The starting design was a 63-residue minibinder that lay against its target, cysteine dioxygenase from a Chloroflexota bacterium, through its second helix and the loop that follows. Nothing described here was measured; all structures and outcomes are computed predictions.

Target sequence: MNIVSRYTVEEFGHDVRQSLDANEAGMESILQLGHLLQRFGGENSRDYFWSIGEPATISSGLPGQKLYDDPDGLFRLLLAQYPPNTPTAIHSHEGWVVIGLLEGSERYTSWRRVDDGSTPLATLELVQDHHIMPGEFGYLYDGPFNVHRQAAEAEGAVELVLMKGRGQRLEHIDEATGECSQPMELNR

Starting binder sequence: MTKREQLIEFLEAALEAINDPDTPKSEIRFLVQAAQVLLDELGEPIPPNMDKEDVEEYLEEFR

Along helix 2, binder F30 sat in a hydrophobic patch formed by target M27, I30, L31, Y139 and Y141. Binder Q33 lay against target Q128 and Y141, and binder V37 against target M27, Y141 and F145. The binder's S26, R29 and Q36 hydrogen-bonded to the target backbone, while its R29 and D40 formed salt bridges with target E136 and R112, respectively. In the binder's loop, I46 touched target F145, P48 touched target L126, and N49 ran along the target strand from V127 to D129. Each trial mutated the best binder so far, called the template.

In trial 1, the predicted outcome of Q33V in helix 2 and N49S in the loop was a loss of affinity. Valine touched target V127 and Q128 but no longer reached Y141. Serine gave up the asparagine's hydrogen bonds to target V127 and D129, and binder R29 also lost hydrogen bonds, suggesting a looser hold along that strand.

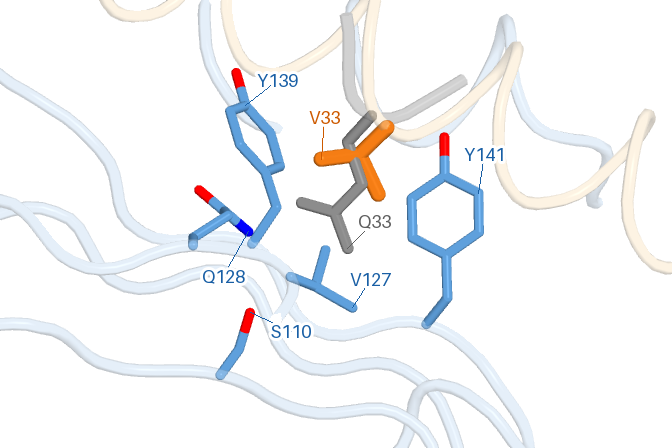
Q33V beside target V127, Q128 and Y141, with the old side chain in gray, the new one in orange and target residues in blue. Dashes in these pictures mark polar contacts in a single prediction; only those that persist from model to model count as bonds in the text.

Trial 2 introduced D40I and N49R, which lowered predicted affinity. Isoleucine, late in helix 2, still lay against target R112 and F145 but had no charge to sustain the salt bridge. Arginine made no lasting contact from the loop, and the binder shifted on the target.

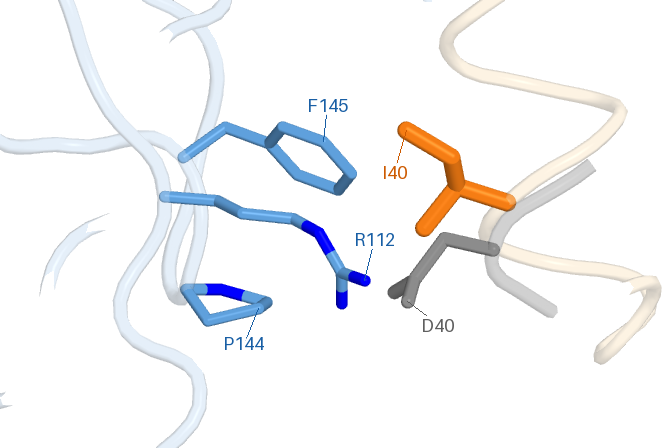
D40I with target R112, P144 and F145.

With S26F, R29K and Q33S in trial 3, the binder was expected to bind far less tightly. These helix 2 positions had contacted target F137, H130, E136 and Y141, among others. The mutant could not be placed reliably on the target, so its contacts offered no explanation.

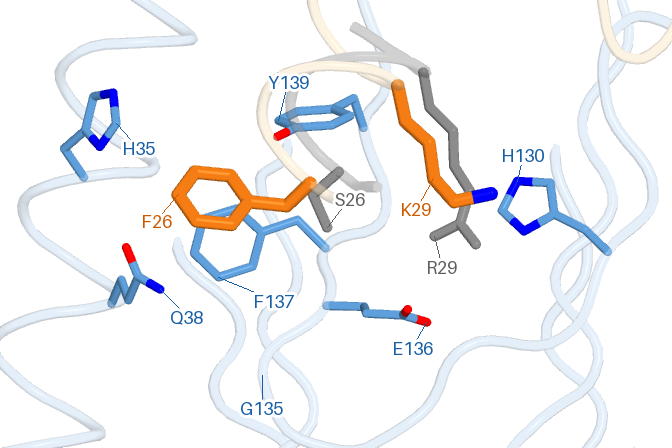
S26F and R29K near target H130, E136 and F137.

Given F30M and N49E in trial 4, the binder was predicted to engage the target much less readily. Methionine touched target L31, F137 and Y139 but lost the ring's contacts with M27, I30 and Y141. Glutamate preserved the loop's hydrogen bonds to target V127 and D129. Poorer filling of the hydrophobic patch was a plausible cause, although the added charge could also have contributed.

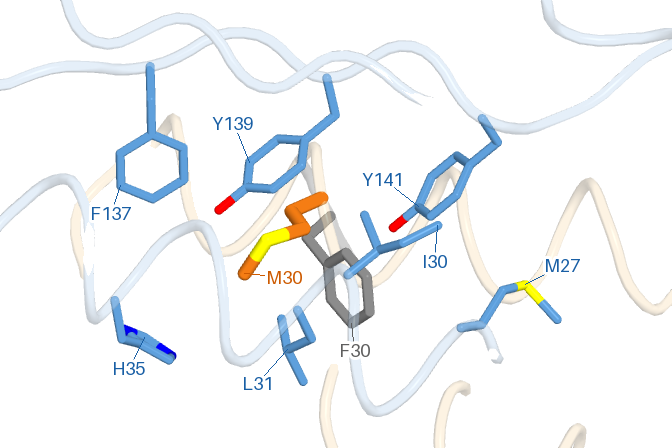
F30M among target M27, I30, L31, Y139 and Y141.

In trial 5, the computed outcome of Q36F and D40L was a large loss of affinity. Phenylalanine rested on target V127 but could not hydrogen-bond to its backbone as glutamine had. Leucine stayed against target R112 and F145, with a backbone hydrogen bond to R112 in place of the salt bridge. The binder also shifted, and its S26 parted from target F137.

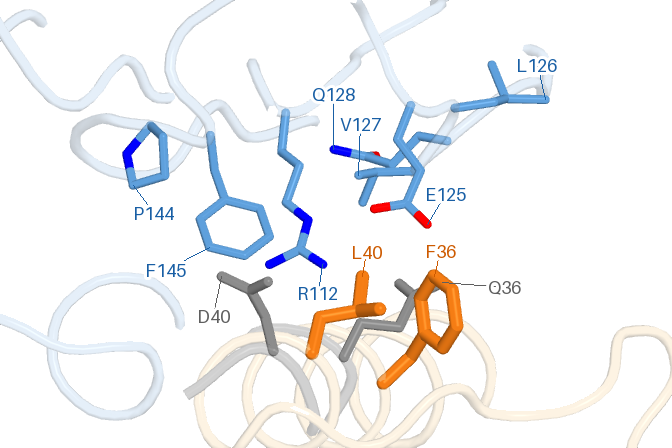
D40L and Q36F with target R112, V127 and F145.

Trial 6 placed E27D and L31Y in helix 2, which raised predicted affinity. Glutamate had only grazed target H35, whereas the shorter aspartate hydrogen-bonded to it. The binder's leucine had made no persistent contact, but the larger tyrosine reached target L31 in the hydrophobic patch. Either new contact could have explained the gain, and both mutations entered the template.

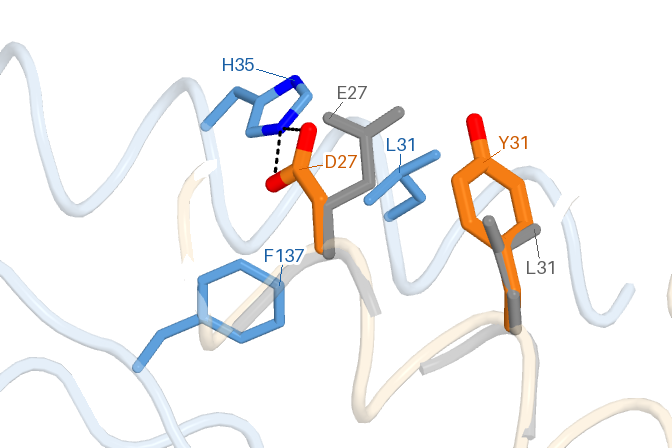
E27D and L31Y beside target L31, H35 and F137.

With K25R, D27S and Q33F in trial 7, the binder was expected to bind more tightly. Arginine formed a salt bridge with target E136, which lysine had scarcely reached, while serine gave up the bond to target H35. In the template, glutamine had touched only target Y139; phenylalanine spread across M27, V127, Y139, L140, Y141 and F145. Burying a ring among these largely nonpolar residues probably helped, though its effect was not isolated. All three mutations were carried forward.

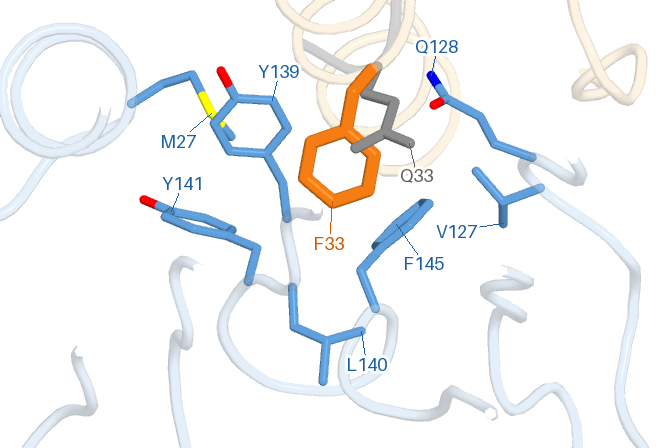
Q33F among target M27, V127, Y139, L140, Y141 and F145.

Carrying F30S and N49R in trial 8, the binder was predicted to bind much less readily. The small, polar serine retained target Y139 but lost M27, I30 and L31, probably leaving the patch poorly covered. Arginine again failed to hold the target strand, and binder R25 lost its salt bridge.

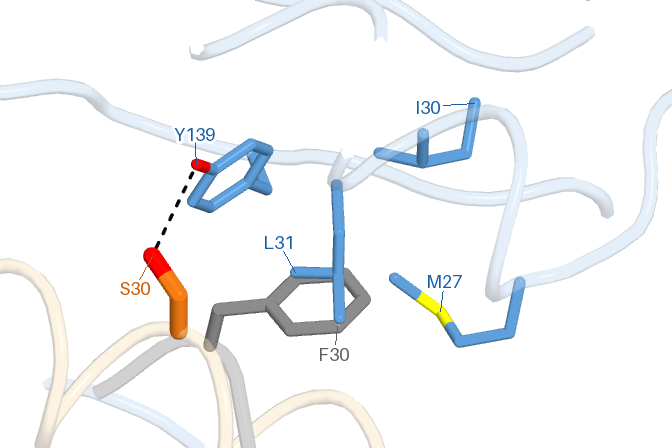
F30S with target M27, I30, L31 and Y139.

In trial 9, the predicted result of R25E, Q36M and N49R was weaker binding. Reversing the charge at binder position 25 removed the salt bridge to target E136. Methionine still touched target V127 but lacked glutamine's hydrogen bonds to V127 and Q128, and arginine kept none of the asparagine's contacts. Each mutation thus removed a polar interaction.

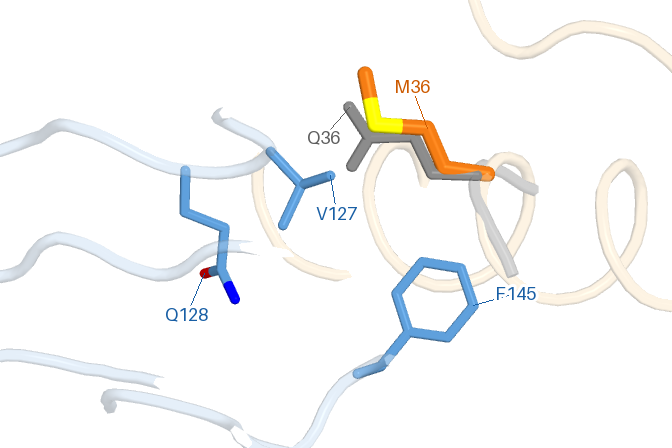
Q36M near target V127, Q128 and F145.

Trial 10 introduced F33K and P48T, which sharply lowered predicted affinity. Lysine hydrogen-bonded to target S110 and the Y139 backbone but lost the ring's contacts with M27, V127, L140, Y141 and F145. In the loop, threonine kept proline's contact with target L126 and added a hydrogen bond to its backbone. The new bonds apparently did not offset the cost of placing a charge in largely nonpolar surroundings.

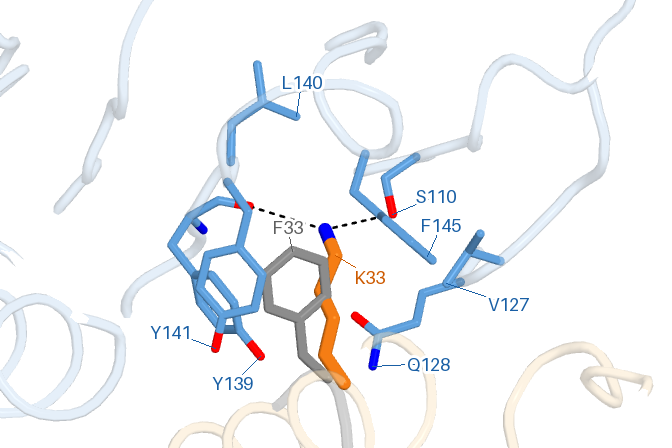
F33K with target S110, Q128, Y139 and Y141.

With R29W and I46V in trial 11, the binder was expected to hold the target more tightly. Tryptophan gave up arginine's salt bridge but laid its broad ring against target H130, I132 and E136. Binder R25, already paired with target E136, took over the hydrogen bond to the target H131 backbone. In the loop, valine touched target R112 where isoleucine had touched F145. The gain may have come from adding packing while R25 met the polar needs of the site. Both mutations joined the template.

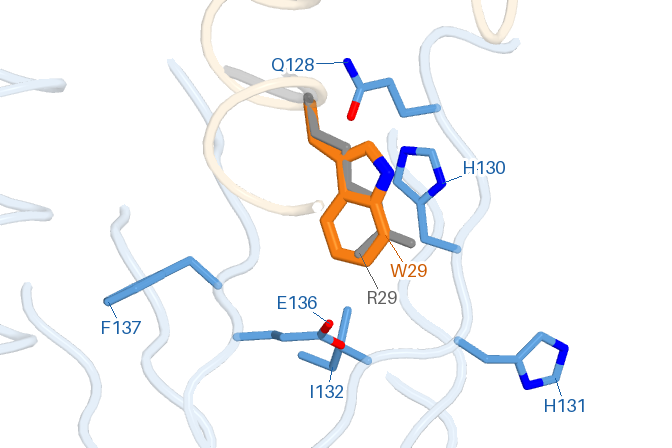
R29W beside target H130, H131, I132 and E136.

Given Q36F, V37M and P48L in trial 12, the binder was predicted to engage the target far less readily. Phenylalanine touched target V127 and F145 at the expense of glutamine's hydrogen bonds. Methionine kept valine's partners, and leucine added target V127 to the loop's contact with L126. Binder W29 lost its hold on target Q128 and I132, so the bulkier side chains may also have disturbed the seating of the helix.

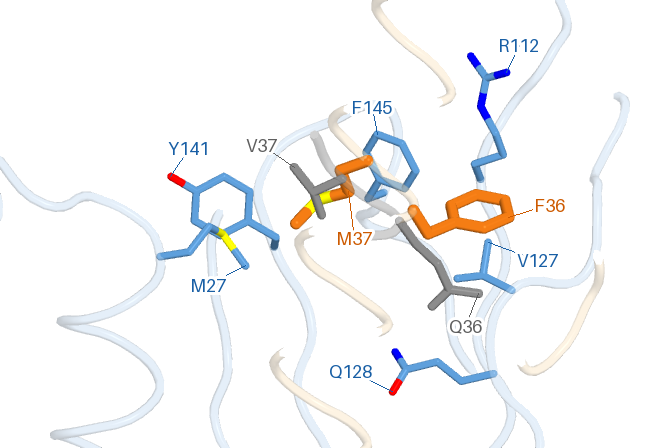
V37M and Q36F among target M27, V127, Y141 and F145.

In trial 13, the computed outcome of Y31W and F33L was essentially no change in affinity, and the template was kept. Tryptophan lay on target L31 as tyrosine had. Leucine retained only target M27 and Y139 of phenylalanine's partners. The contacts did not explain why this cost so little; a smaller hydrophobic residue may have sufficed, or the tryptophan may have compensated.

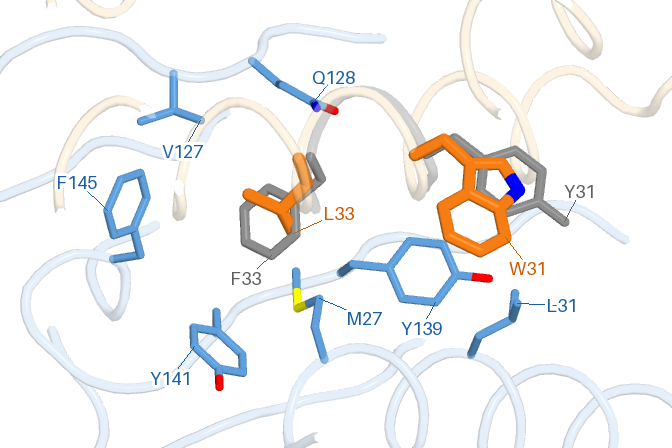
F33L and Y31W with target M27, L31, Y139 and Y141.

Trial 14 introduced F30L and V46L, which reduced predicted affinity. Leucine at binder position 30 kept target L31 and Y139 but lost M27 and I30, as methionine and serine had. The loop leucine added target F145 to its contact with R112. This suggested that position 30 needed the reach of the ring as well as its hydrophobicity.

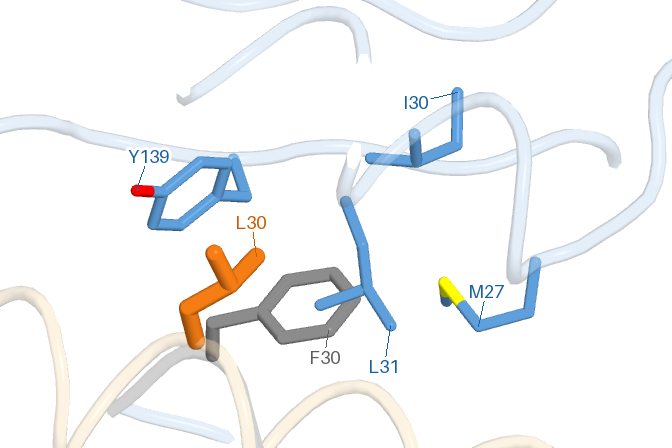
F30L with target M27, I30, L31 and Y139.

With V37E and N49D in trial 15, the binder was expected to bind about as tightly, and neither mutation was retained. Despite its charge, glutamate lay against target M27, Y141 and F145, as valine had. Aspartate, close to asparagine in shape, preserved the contacts with target V127, Q128 and D129 and added a hydrogen bond to H130.

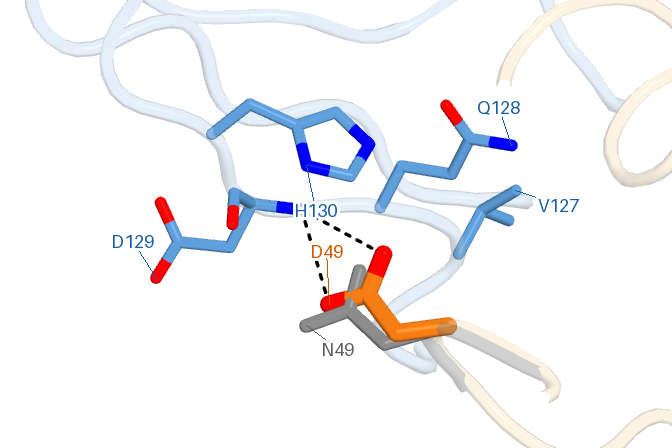
N49D alongside target V127, Q128, D129 and H130.

Carrying F10N and V32K in trial 16, the binder was predicted to bind much as before, leaving the template unchanged. In helix 1, asparagine lost phenylalanine's contacts with target M27 and E28, which therefore appeared peripheral. In helix 2, lysine only brushed target Q128, like the valine it replaced.

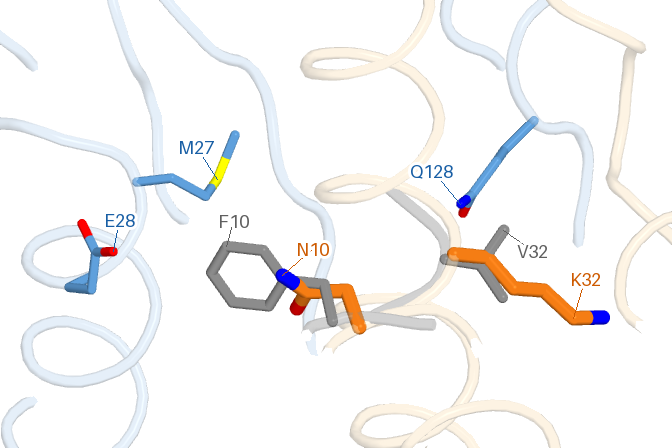
F10N and V32K near target M27, E28 and Q128.

In trial 17, the predicted outcome of W29H, Q36H and V37L was a large loss of affinity. The smaller ring at binder position 29 hydrogen-bonded to target H130 but lost I132, E136 and the backbone bond to Q128. Histidine at position 36 touched target V127 without reproducing glutamine's hydrogen bonds. Leucine kept valine's partners, making the histidines the likelier cause.

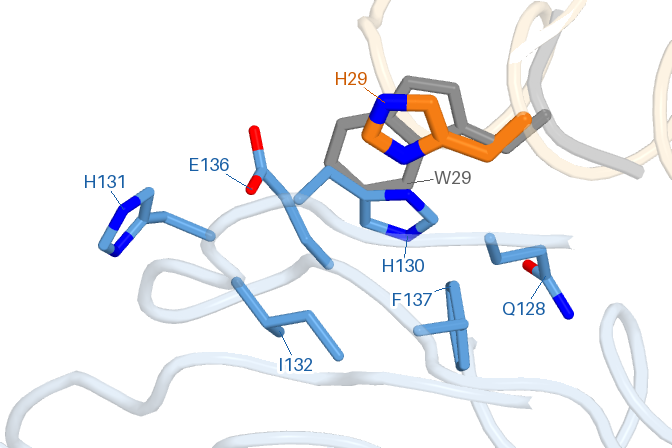
W29H beside target Q128, H130, I132 and E136.

The best design overall came from trial 11 and was predicted to bind far better than the start. It carried K25R, E27S (by way of aspartate), R29W, L31Y, Q33F and I46V.

Final binder sequence: MTKREQLIEFLEAALEAINDPDTPRSSIWFYVFAAQVLLDELGEPVPPNMDKEDVEEYLEEFR

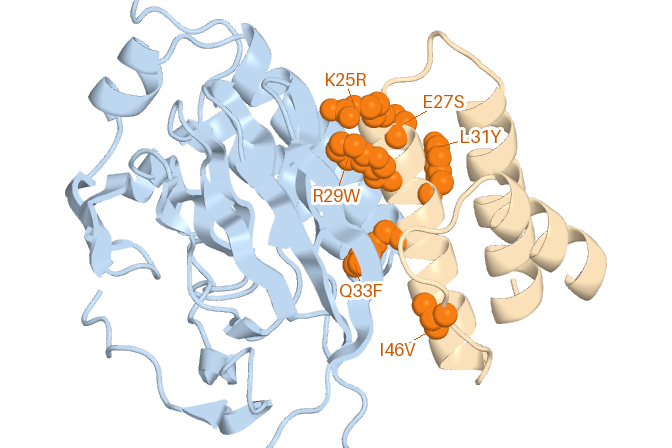
The final complex, with the target in pale blue, the binder in pale orange and side chains that differ from the start as orange spheres.

Taken together, the predictions favored a helix with a hydrophobic center and polar anchors on either side, although mutations always came in groups and individual roles remain inferences. At the center, binder position 30 did best as phenylalanine, reaching target M27, I30, L31 and Y139. Position 33 suited phenylalanine, with leucine tolerated alongside Y31W. Tryptophan at 29, over target H130 and I132, and an aromatic residue at 31, on target L31, extended this surface. Valine at 37 covered target M27, Y141 and F145, though glutamate was tolerated there alongside N49D.

The favored anchors on the binder were arginine at 25 for target E136, serine at 26 for the target F137 backbone, glutamine at 36 for target V127 and Q128, aspartate at 40 for target R112, and asparagine or aspartate at 49 for the target strand from V127 to D129. The predictions argued against replacing the ring at 30 with methionine, leucine or serine, placing lysine at 33, reversing the charge at 25, trading the polar interactions at 36 or 40 for hydrophobic bulk, or using serine or arginine at 49.